Biochemist: The target is the bacterial UPF0102 protein DRP43_04095.

Its sequence is: MNNEGKRGEKIASSFLTKRGYRIIDRNFRFGRRGEIDIIATYKKSLIFIEVKMRNNGKYGDAIYSINKTKIRRIIKTAKYFLVKNRLYNEIDVRFDVITIDYKNGQEQVKHIINAFKGAI

The starting minibinder is: MEVVTAKLNPDFLKIIERLIDRFFRLLREGRERFGGSESSFESFMSEEARRLLRRIIFLMREYDKVEEEEE

In silico complex, binder last:
């Protein structure tokens, strides 16, 4: 992960903890099959979060849609996490995206709750 | 060289992935048949799902051993 990626995760982690989320893992991998940037709990839910860094707002609102290949990788990695950690018993699971945009020299963090659904 | 490469072959992880997908499918089917009440999680997990879970855990351990050998 490059320095911009590490900075984005730090910003996203701080944003989440200030809002009552508990970070339980970062950069969780399923070999080369996928990766999840942040895993957190909020109340009784387990949340898998993708962090996207953007510049100058050129990626706009249309960029919030994540391509299907990335979605599949995240979902399979989440399932692997659930089995590995014995969390497959009736847990509420959510998939979110956090975007970090630099517009007019200012950092804008957006939290997209339930950005996509997984069949878990 | 060839043995190490074969153990890290994407097909091995794809097998684990496929078995995990089947496991969650069996859990959903169990919930659909017996869910909607305060039934316990164990009432949703069929014997097939339990056997599959054991197989998945075994394969995950074998994968972890391969990664240790690469140190």

Structural biologist: Every structure here, and every effect of a mutation, is computed rather than measured.

Biochemist: Should I prioritize L13G/Y63F when choosing binders to make?

Structural biologist: Yes, predicted binding rises, and this becomes the parent. In helix 1, glycine gives up most of leucine's contact with target F30 and R33. In helix 2, F63 settles against target F30 and G31, where tyrosine only grazes G31. Binder I16 and D64 also gain contacts with target Y80. Better aromatic packing may explain it, though neither mutation is isolated.

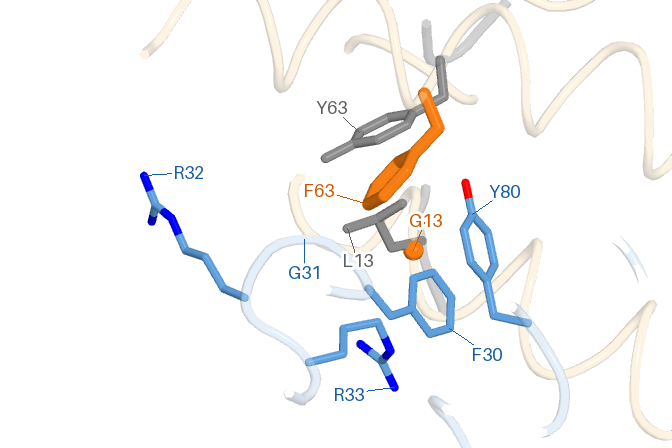
L13G/Y63F, with old side chains gray, new ones orange, and target F30, G31, R32, R33 and Y80 blue. In every panel, a dashed line is a polar contact in that particular model; the description keeps to bonds found in a majority of the models.

Biochemist: What's I16T/E17H likely to do to binding?

Structural biologist: It's predicted to diminish it greatly. The smaller, polar T16 keeps target F30 but loses Y80. H17 still touches target F30 and K76, without glutamate's salt bridges to R33 and K76. Either change could be responsible.

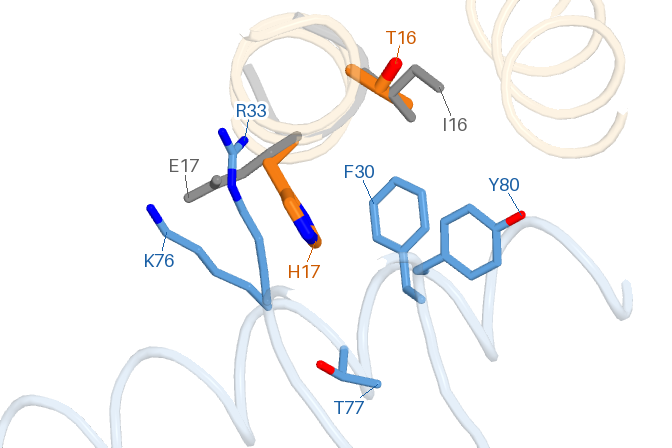
I16T/E17H beside target F30, R33, K76 and Y80.

Biochemist: L27D/D64Q: keep or toss?

Structural biologist: Toss; modelled binding is much worse. Aspartate at 27 largely gives up leucine's packing against target Y88. Neutral Q64 loses both the hydrogen bond to target Y80 and the salt bridge to K84, so charge may matter there.

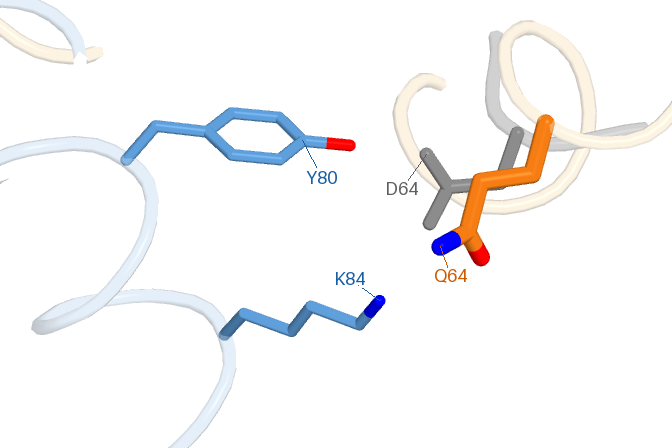
D64Q with target Y80 and K84.

Biochemist: With F24T/E67D, is binding tightened or loosened?

Structural biologist: Loosened considerably, by the prediction. Binder F24 lies against target K79, L82, V83, Y88 and I120, whereas threonine only brushes K79. The shorter D67 loses target G31. I suspect that vacating the largely hydrophobic patch costs more.

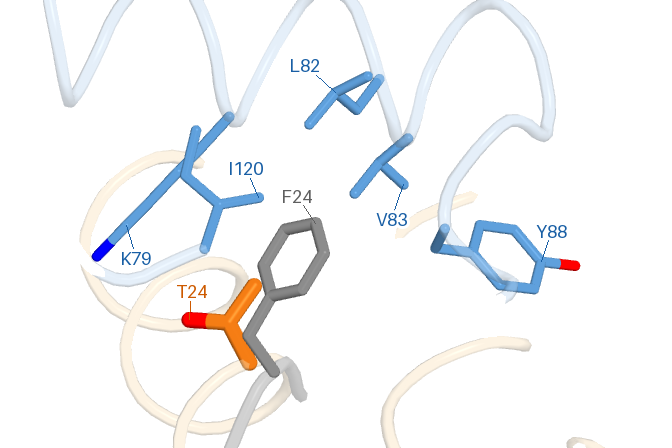
F24T among target K79, L82, V83, Y88 and I120.

Biochemist: Does L53I/D64S deserve priority?

Structural biologist: No, expected binding falls steeply, with no reliable pose to inspect. In the parent, L53 rests on target Y88, and D64 links to target Y80 and K84. Serine lacks the charge, and isoleucine branches differently, so both are suspects.

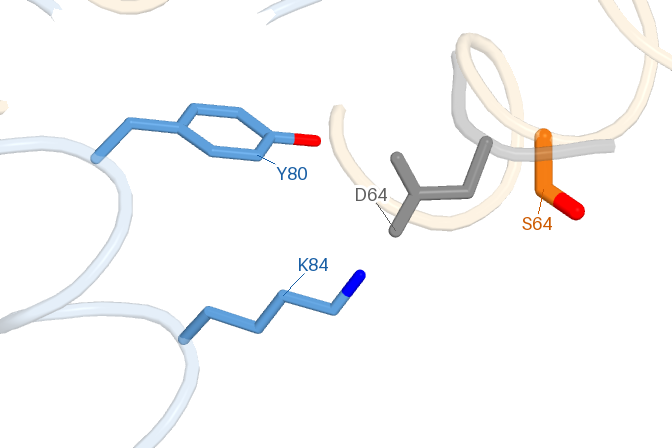
D64S overlaid on the parent's pose, with target Y80 and K84.

Biochemist: What should R31K/F41L do to binding?

Structural biologist: Likely nothing, the predictions say, so the parent stays. R31 skims target Y88, while lysine pairs with target E90 to no evident benefit. In the binder's loop, leucine preserves phenylalanine's contact with target N89.

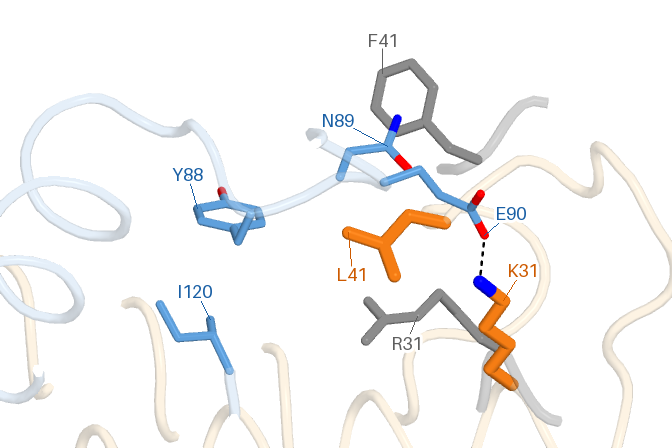
R31K/F41L near target Y88, N89, E90 and I120.

Biochemist: Do I keep or toss F24L/D64R?

Structural biologist: Toss; computed binding worsens sharply, and the mutant's placement is uncertain. Leucine offers less surface to the patch around target V83, and arginine would put a positive charge where the parent's acid meets target K84.

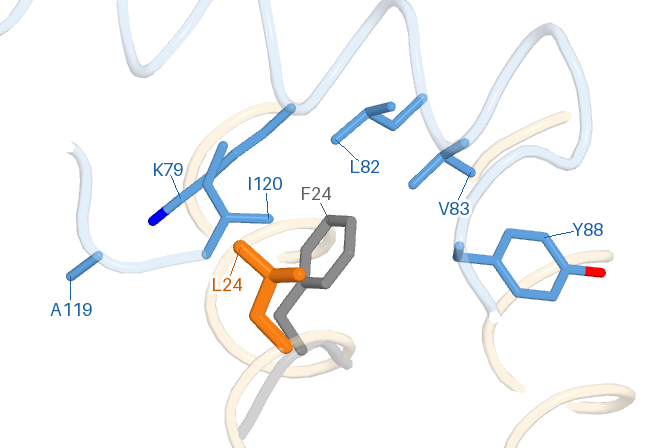
F24L overlaid on the parent's pose, with target K79, L82, V83, Y88 and I120.

Biochemist: Does I56R/M60I tighten or loosen binding?

Structural biologist: It loosens predicted binding severely, leaving no trustworthy arrangement. In the parent's helix 2, I56 grazes target V83, and M60 lies across target Y80, V83 and K84. Arginine may bring charge too near that nonpolar surface, and branched isoleucine may fit less well than flexible methionine.

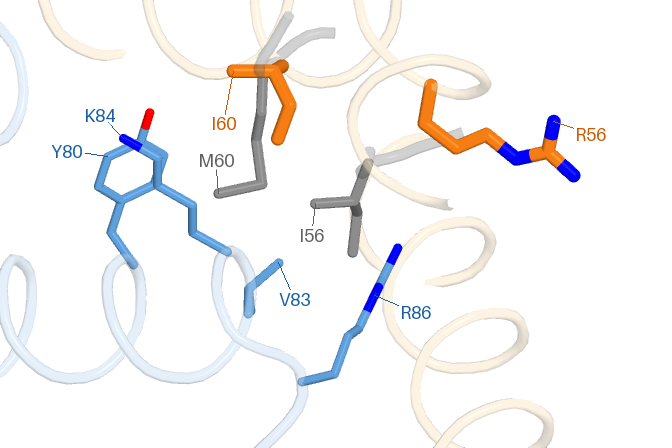
I56R/M60I with target Y80, V83, K84 and R86.

Biochemist: Should I prioritize I16E/L27M?

Structural biologist: No, modelled binding drops a long way, and the new contacts can't be read reliably. Binder I16 normally meets target F30 and Y80, rings that probably make poor neighbors for a carboxylate. Replacing L27, which touches target Y88, looks milder but could contribute.

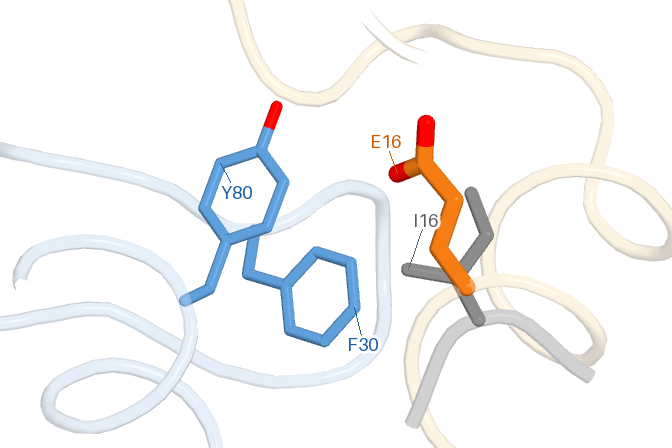
I16E beside target F30 and Y80.

Biochemist: What's the likely effect of K14R/I57V?

Structural biologist: Essentially none on predicted binding. K14 lies against target R33, and arginine keeps a positive charge near that positive residue. Neither side chain at 57 touches the target consistently.

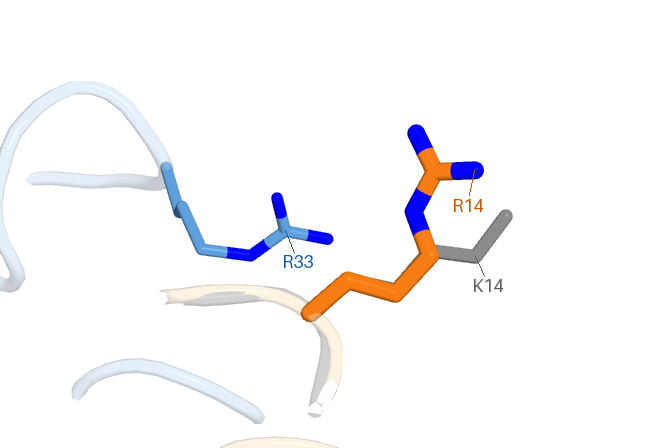
K14R with target R33.

Biochemist: G13D/D64V: keep or toss, binding-wise?

Structural biologist: Toss; binding is expected to be far weaker, and the pose is unresolved. Valine cannot reproduce D64's polar links to target Y80 and K84. Aspartate adds a side chain where glycine scarcely meets target F30 and R33, with unknown effect.

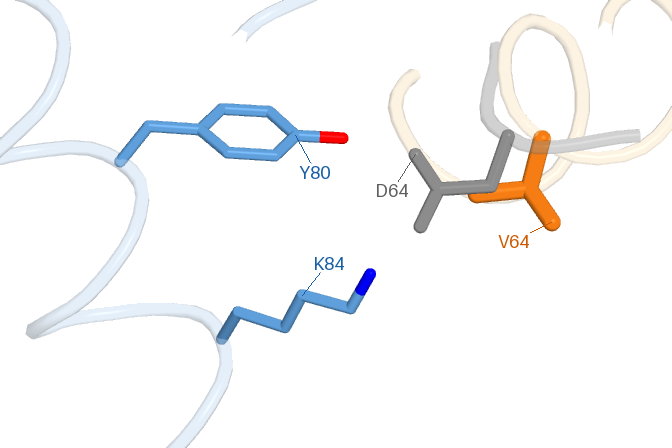
D64V overlaid on the parent's pose, with target Y80 and K84.

Biochemist: Is binding tighter or looser with E17K/I20L?

Structural biologist: Much looser in the prediction, with no dependable pose. Lysine replaces an acid paired with target R33 and K76, so repulsion is plausible. I20L keeps a hydrophobic side chain where the parent contacts target K79, Y80 and V83.

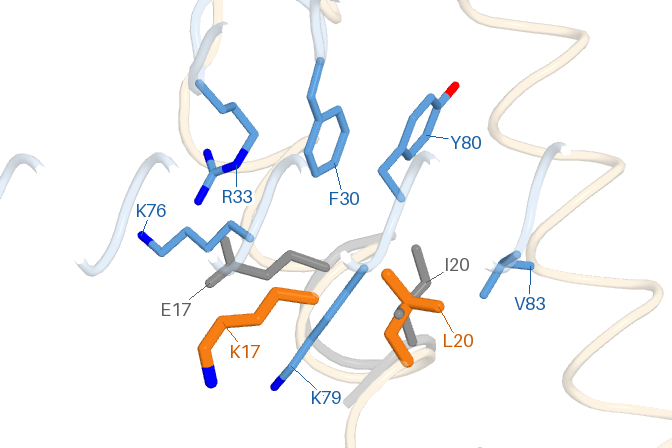
E17K/I20L overlaid on the parent's pose, with target R33, K76, K79, Y80 and V83.

Biochemist: Would you prioritize F23L/F63V?

Structural biologist: No, computed binding falls. L23 loses target Y88 and hardly reaches V83, while V63 leaves target F30 and G31. Binder D64's hydrogen bond to target Y80 also goes. The smaller side chains apparently lack the rings' reach.

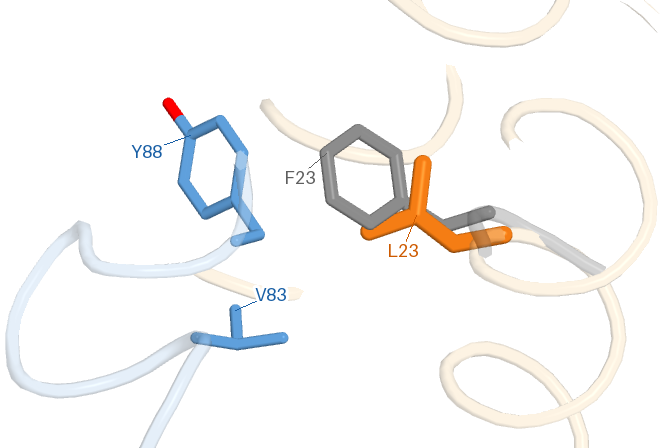
F23L with target V83 and Y88.

Biochemist: What's I20L/D64E likely to do?

Structural biologist: Enhance binding, according to the prediction, so this is the new parent. L20 retains target K79, Y80 and V83, and E64 retains the hydrogen bond to target Y80 and salt bridge to K84. Binder F63 gains target Y80, and binder R28 bonds to the target's A119 backbone. A longer acid or reshaped hydrophobe may seat the helices better. This also points to E17K as the trouble in E17K/I20L.

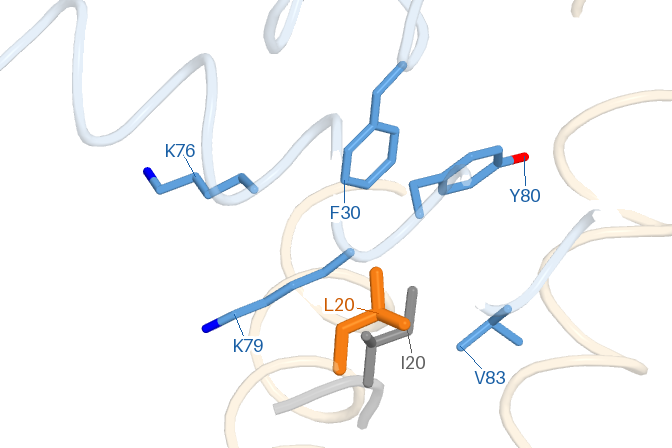
I20L among target F30, K76, K79, Y80 and V83.

Biochemist: Keep or toss F23L/F41T?

Structural biologist: Either; predicted binding is about the same, so the parent stands. L23 again loses target Y88, and T41 loses target Y88 and N89. Binder M45 now meets target Y88, and binder R31 bonds to the target's I120 backbone, perhaps compensating. F63V thus looks the likelier culprit in F23L/F63V, although the parents differ.

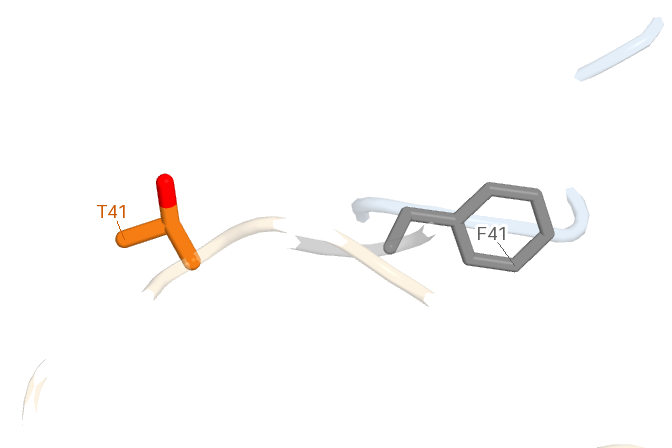
F41T, with the parent overlaid on the mutant's pose and no target residue near enough to draw.

Biochemist: With M60I/E64S, is binding tightened or loosened?

Structural biologist: Greatly loosened, as modelled, without a credible docking arrangement. Both original residues engage target Y80 and K84, so removing the acid while reshaping the adjacent packing probably undermines that site. Their shares can't be separated.

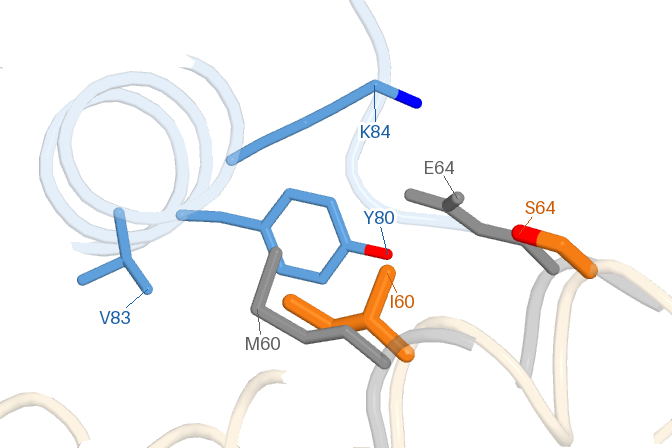
M60I/E64S overlaid on the parent's pose, with target Y80, V83 and K84.

Biochemist: Should I prioritize E17A/F58A?

Structural biologist: No particular reason; expected binding hardly changes. Alanine still touches target F30 and K76 but forms no salt bridges, and position 58 has no lasting target contact either way. E17's bridges therefore seem dispensable, suggesting that I16T/E17H suffers from the threonine or from histidine itself.

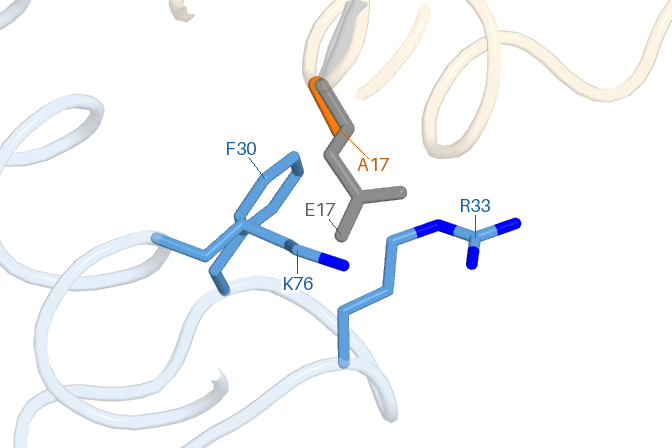
E17A with target F30, R33 and K76.

Biochemist: Which design comes out best overall?

Structural biologist: The one carrying L13G/I20L/Y63F/D64E, which has a confidently predicted interface.

Its sequence is: MEVVTAKLNPDFGKIIERLLDRFFRLLREGRERFGGSESSFESFMSEEARRLLRRIIFLMREFEKVEEEEE

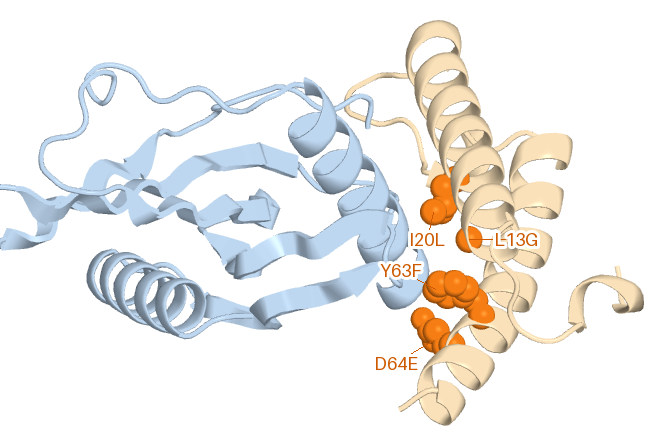
The final complex, with the target pale blue, the binder pale orange and the mutated side chains as orange spheres.

Biochemist: So what does this target want from a binder?

Structural biologist: The predictions favor hydrophobic coverage of target F30, Y80, V83 and Y88. On the binder, that means aliphatic side chains at 16, 20, 27 and 53, phenylalanine at 24 and 63, and flexible methionine at 60. They also favor an acid at 64 to engage target Y80 and K84, with glutamate alongside L20 doing best. Binder D21 pairs with target K79, though its importance is untested, and binder positions 14, 23, 31, 41, 57 and 58 appear to tolerate some change.

Because the mutations come in pairs, these preferences are inferences. Still, the predictions argue against removing the acid at 64, shrinking the rings at 24 or 63, putting charge at 16, 27 or 56, or placing a positive residue at 17, opposite target R33 and K76.